Side-chain edits in a minibinder against the phosphocarrier protein HPr

The landmark of this site is a histidine, the one on which the bacterial phosphocarrier protein HPr carries its phosphoryl group. HPr is our target, and the binder is an 82-residue minibinder that lays two helices against the surface around that histidine. Every structure and binding effect described here is computed, not measured.

Target sequence: MGYEPGMKFGEKRAPVSAQREVRITNKLGLHARPAAQFVKRANSFRSEIWIVKEGKRYSVASLIDVLRANLDCGATATLEAHGVDAEEALEQLEKLLAEFHEEDDV

Starting binder: PGPMTPAEERAATDILRVAAGRLKENDNAYQRRIAAEAIDFLVENFDRRFLRRELRRMLREASGGERPYVQILRDLFRARVQ

Here is the predicted structure of the unmutated complex.
């Protein structure tokens, strides 16, 4: 669902909330290059997106926050999104994480 | 690589700072491999003169407890740009 020009005044298109548990499977984890790619992809969506790990929230809009989440190989976390494209955002980010695993192969 | 923006400079510094901090917390072969990959990424994507100056600055400003780990990053950097 998206905004259209000409919407009636007072009509709201509410953001939706979504969440998805993810596991980091690439050998060196979500650091440096994968982390930068993850942040770049996350910033292409309109939703606010967060990593939740061990009760702490990290903004995926911030490379320093993602690095501080300390997502080594084997780590689990929840991705949370709130916005008009929240479900697509999480779907694409999960796919990106899987691509990092595939790039580990020799 | 092109000229660095302030946002790119901050991103590069952030990567360096976190890498040094991770080594300080847990210096082992895995963390050194992650640090090496961070340096590879930086060299491929950021201005090497900026990285050299920034590592020198970080080393100058590091506390005694932090200094060995910033030095590891500088050594990794030097190995890649020599």

The histidine, H31, sits in a target loop with K27 and L28. Nearby are a helix carrying A32, R33 and A36, a hydrophobic helical stretch with L63, I64 and L67, and a loop with N70, D72 and C73.

From the binder's first helix, D14, I15 and V18 meet the hydrophobic stretch, while R22 reaches target H31, N70 and D72. From its second helix, Y30, R33, I34 and E37 gather around target L28. Farther along, binder F41 rests against target R33 and A36, and binder E44 forms a salt bridge with that same arginine. This is our first working design.

Trial 1. The edit is F to S at position 41, in the second helix, and the verdict on predicted binding is that it worsens. The phenylalanine lies against target R33 and A36, whereas the serine variant cannot be placed on the target with confidence. Serine is small and polar, so the likely cost is the broad nonpolar surface that the ring offers this target helix.

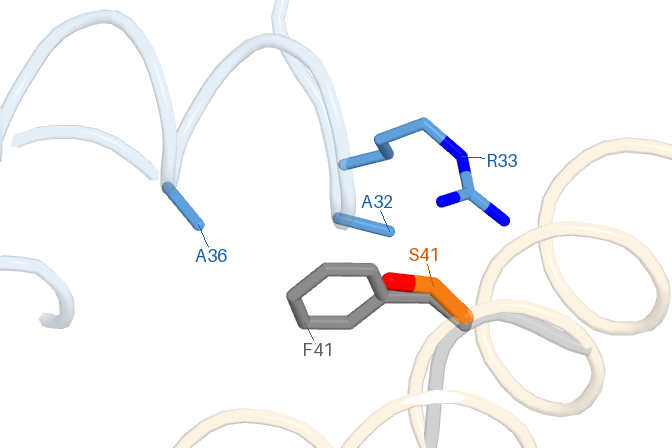
F to S at binder position 41, overlaid on the earlier pose, with the old side chain in gray, the new one in orange and target A32, R33 and A36 in blue. Dashes in these pictures mark polar contacts in a single prediction; only those that persist from model to model count as bonds in the text.

Trial 2. Consider R to F at position 22, in the first helix: relative to the working design, predicted affinity is lowered. The arginine hydrogen-bonds to target H31 and N70 and makes a salt bridge with D72. With phenylalanine, no reliable binding arrangement emerges. A phenyl ring has neither charge nor a hydrogen-bond donor, which presumably leaves this polar patch without a partner.

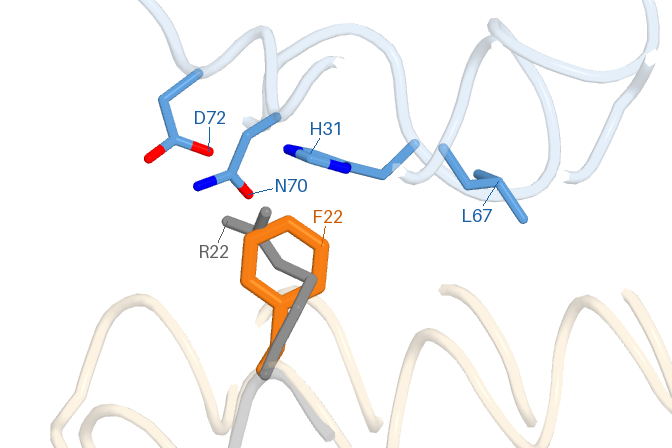
R to F at binder position 22, overlaid on the earlier pose, with target H31, L67, N70 and D72.

Trial 3. The variant with I to V at position 34 is predicted to be a roughly equivalent binder. Valine, one carbon smaller, keeps the isoleucine's contacts with target L28 and H31. Nearby, binder Y30 trades its hydrogen bond to the backbone of target K27 for one to L28, and binder R33 leaves L28. Either branched side chain seems to serve, and the working design keeps isoleucine.

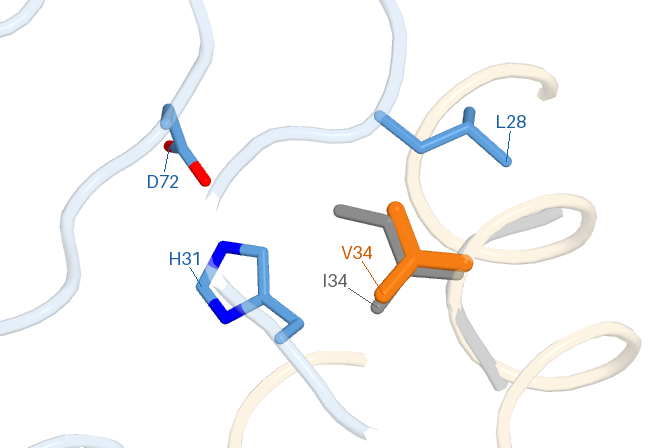
I to V at binder position 34, with target L28, H31 and D72.

Trial 4. Changing D to L at position 14, in the first helix, is predicted to make the design bind worse. The aspartate sits against target I64, and leucine might look like the better neighbour for an isoleucine, yet the variant has no dependable placement. Hydrophobicity alone is evidently not enough here, perhaps because there is too little room.

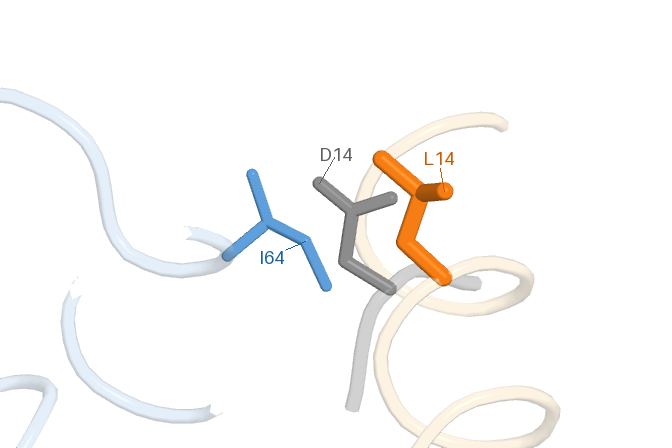
D to L at binder position 14, with target I64.

Trial 5. For Y to F at position 30, in the second helix, predicted binding holds about steady. The tyrosine hydrogen-bonds to the target backbone at K27 and C73 and leans on L28. Phenylalanine, lacking the hydroxyl, keeps only the L28 contact, and binder R22 and I34 also lose touch with target H31. The contacts do not explain why these losses cost so little. Tyrosine stays.

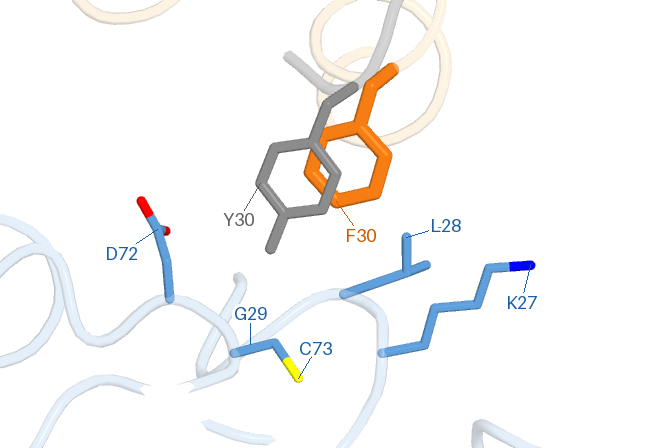
Y to F at binder position 30, with target K27, L28, G29, D72 and C73.

Trial 6. Take R to Y at position 22: computed affinity falls below that of the working design. The arginine's network with target H31, N70 and D72 gives way to a complex too uncertain to interpret. Tyrosine can donate a hydrogen bond, but its rigid, neutral ring is probably a poor substitute for a flexible cation beside an aspartate.

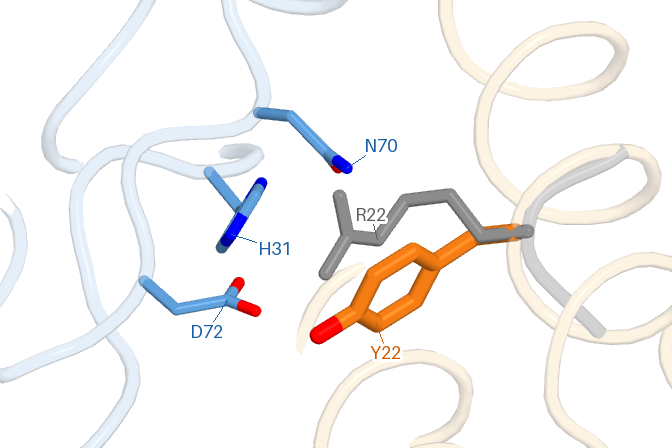
R to Y at binder position 22, overlaid on the earlier pose, with target H31, N70 and D72.

Trial 7. The variant with R to E at position 22 is modelled as an impaired binder. It too has no trustworthy placement. Glutamate is polar and flexible, but it would put a negative charge where arginine pairs with target D72. Taken with the aromatic replacements, this suggests that the position depends on arginine's combination of reach, donors and positive charge.

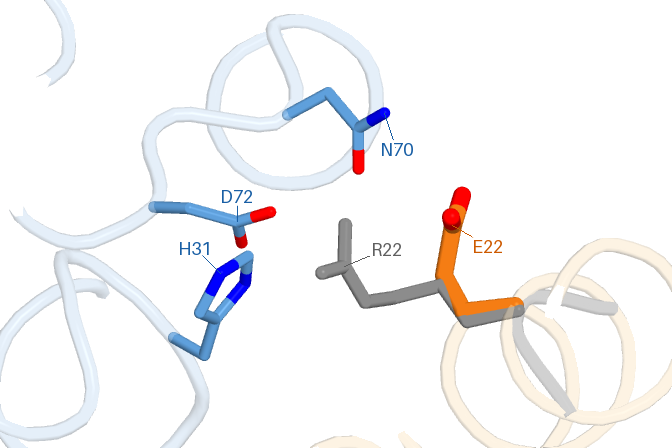
R to E at binder position 22, overlaid on the earlier pose, with target H31, N70 and D72.

Trial 8. Changing D to G at position 14 is predicted to make the design bind far better. Where aspartate presses against target I64, glycine only grazes it. Target H31 also changes partners, losing binder R22 and I34 and gaining E37. Glycine usually costs a helix some stability, so something must outweigh that. Since leucine fares worse than aspartate, my reading is that I64 needs space, and removing a charge from beside it may help too. G14 enters the working design.

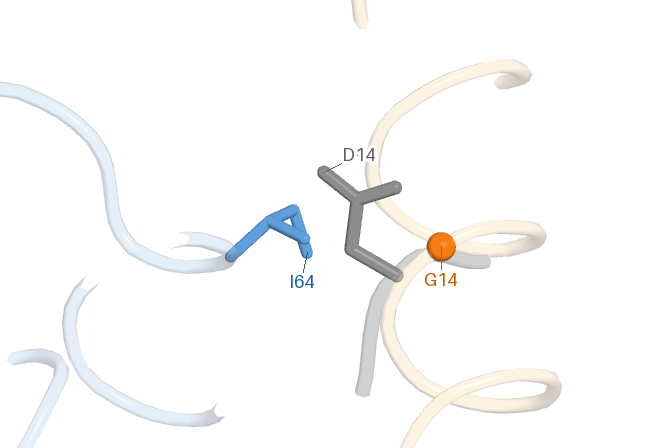
D to G at binder position 14, with target I64.

Trial 9. For Y to F at position 30, now alongside G14, the verdict is that predicted binding worsens. Here the tyrosine hydrogen-bonds to the backbone of target K27 and touches L28 and D72, while phenylalanine retains only L28. The same edit is about neutral in trial 5, so the hydroxyl's value appears to depend on the rest of the interface. A substitution tolerated in one design need not be tolerated in its successor.

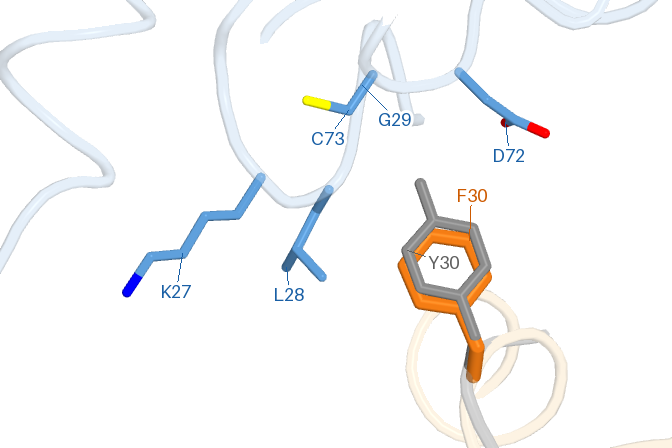
Y to F at binder position 30, with target K27, L28, G29, D72 and C73.

Trial 10. Consider A to I at position 38, in the second helix: predicted affinity drops far below that of the working design. Both side chains merely brush target A32, so the added bulk buys no real packing. Elsewhere, binder I34 replaces E37 against target H31, and binder R22 gains a hydrogen bond to the backbone of target L67. These shifts do not account for so large a loss, though a branched side chain may disturb how the helices sit. Alanine stays.

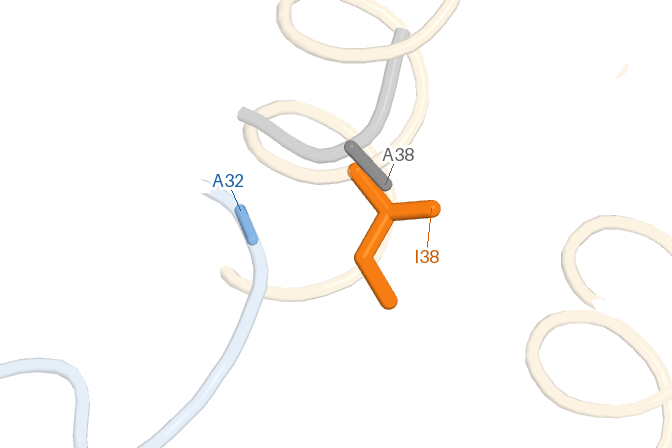
A to I at binder position 38, with target A32.

Trial 11. The variant with Q to H at position 31 of the binder comes out as about equivalent in predicted binding. The glutamine, on the second helix, is only just in contact with target D72, and histidine makes a hydrogen bond to it. A new hydrogen bond often gains little, because both partners give up water to form it, and that may be the case here. Glutamine is retained.

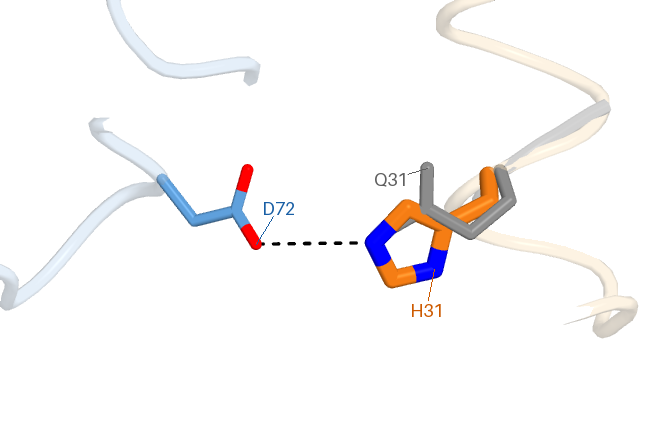
Q to H at binder position 31, with target D72.

Trial 12. Changing E to L at position 37, in the second helix, is expected to make the design bind far better. Leucine meets the same target residues as glutamate, L28 and H31. In addition, binder I34 regains target H31, and binder I15 comes against target I64. The likely explanation is that this position needs nonpolar packing, which leucine supplies at a similar size without the cost of partly burying a carboxylate. L37 joins G14 in the working design.

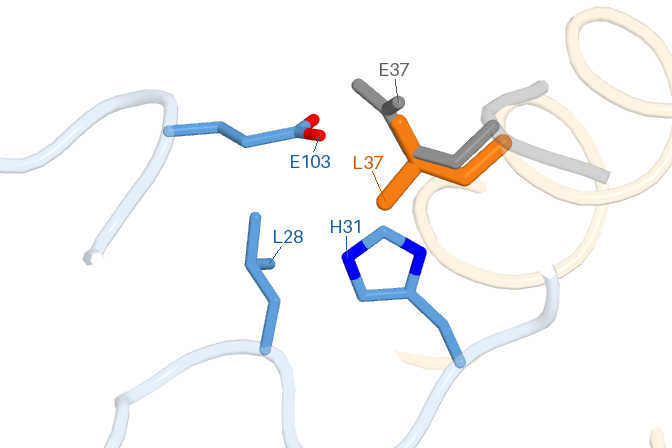
E to L at binder position 37, with target L28, H31 and E103.

Trial 13. With F to W at position 41, computed binding is essentially steady. Tryptophan covers the same target residues that phenylalanine now does, A32, R33, A36 and L63, while binder I15 slips off target I64. Set beside the serine result, this suggests that a broad nonpolar face matters but that enlarging it adds nothing. Phenylalanine stays.

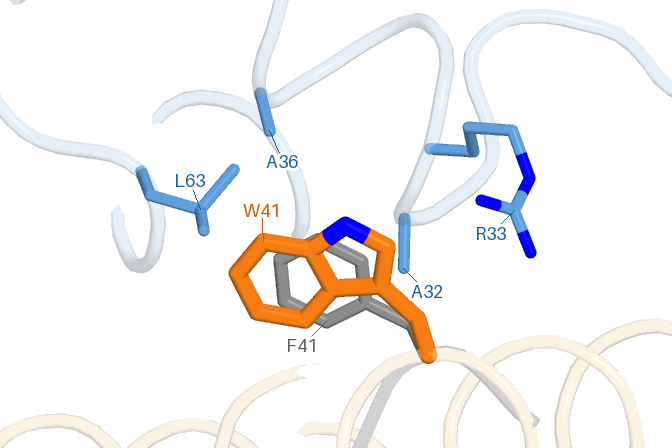
F to W at binder position 41, with target A32, R33, A36 and L63.

Trial 14. Take Y to L at position 30: against the working design, modelled affinity is sharply lowered. Tyrosine hydrogen-bonds to the backbone of target K27 and lies against L28 and D72, whereas leucine hardly reaches K27 or L28. Phenylalanine at least preserves the L28 contact, so the ring probably provides reach and packing to which the hydroxyl adds, although those comparisons come from earlier working designs.

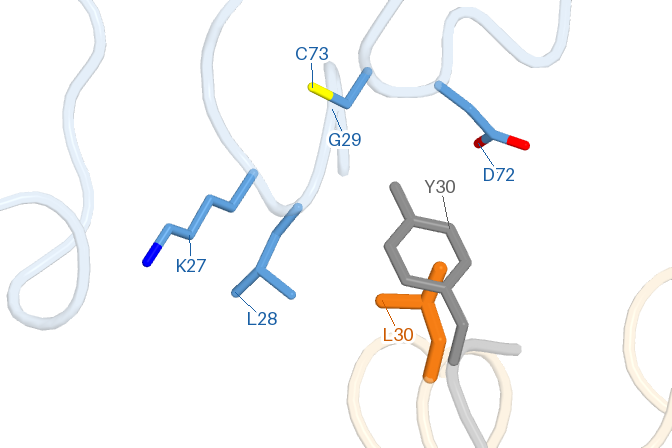
Y to L at binder position 30, with target K27, L28, G29, D72 and C73.

Trial 15. The variant with K to L at position 24, in the first helix, is predicted to be much the same as a binder. Neither lysine nor leucine makes a consistent contact with the target, which is presumably why so marked a change in chemistry goes unnoticed. The working design keeps lysine.

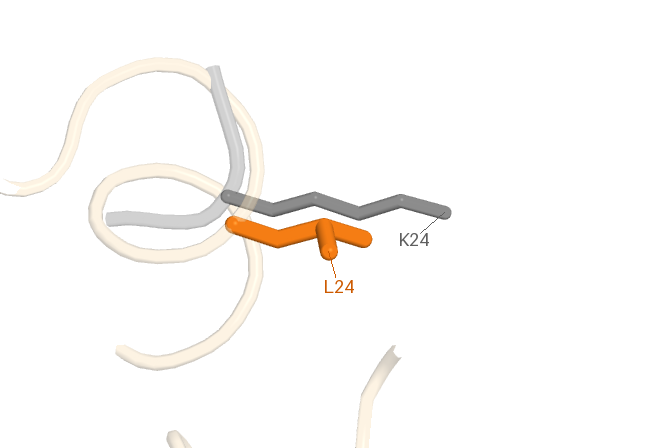
K to L at binder position 24, with no target residue near enough to be drawn.

Trial 16. Changing L to Y at position 37 is predicted to make the design bind far worse. Tyrosine keeps the contacts with target L28 and H31 and extends to V106 at the target's C terminus, but binder I15 loses target I64. Touching more of the target does not guarantee a better fit. With leucine ahead of both glutamate and tyrosine, I infer that this spot suits a nonpolar side chain of moderate size.

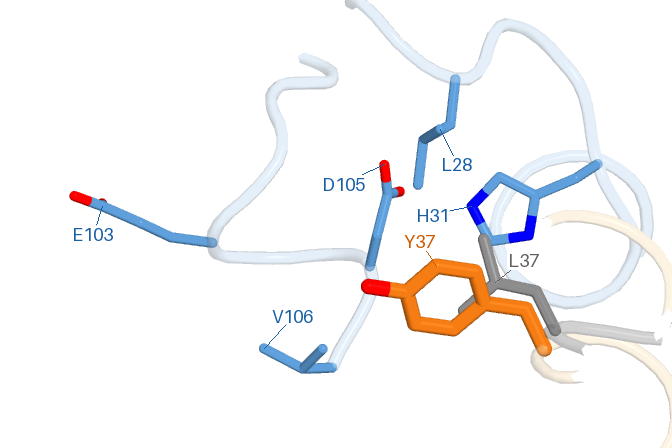
L to Y at binder position 37, with target L28, H31, E103, D105 and V106.

The best design of the series is the one from trial 12, which carries D to G at position 14 and E to L at position 37. Its predicted binding is far better than that of the start, and its interface is modelled with confidence.

Final binder: PGPMTPAEERAATGILRVAAGRLKENDNAYQRRIAALAIDFLVENFDRRFLRRELRRMLREASGGERPYVQILRDLFRARVQ

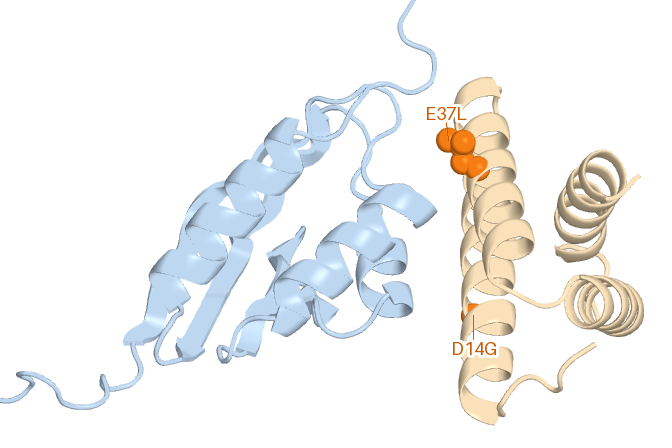
The whole final complex, with the target in pale blue, the binder in pale orange and the side chains that differ from the start as orange spheres.

The predictions favor a binder that surrounds target L28 and H31 with well-fitted, mostly nonpolar surface. That means leucine at binder position 37, isoleucine at 34 (valine is tolerated in the starting design) and tyrosine at 30, which also hydrogen-bonds to the target backbone at K27. Binder position 41 suits an aromatic ring, phenylalanine or tryptophan, over target A32, R33, A36 and L63. On the first helix, the predictions favor arginine at 22, facing target N70 and D72, and glycine at 14, beside target I64. Binder I15 and V18 cover the hydrophobic stretch, binder R33 flanks target L28, and binder E44 pairs with target R33, though no trial tests these.

The things to avoid, on the same predictions, are added bulk at binder positions 14 and 38, an aromatic or acidic residue at 22, loss of the tyrosine at 30, a carboxylate or a large ring at 37, and a small polar residue at 41.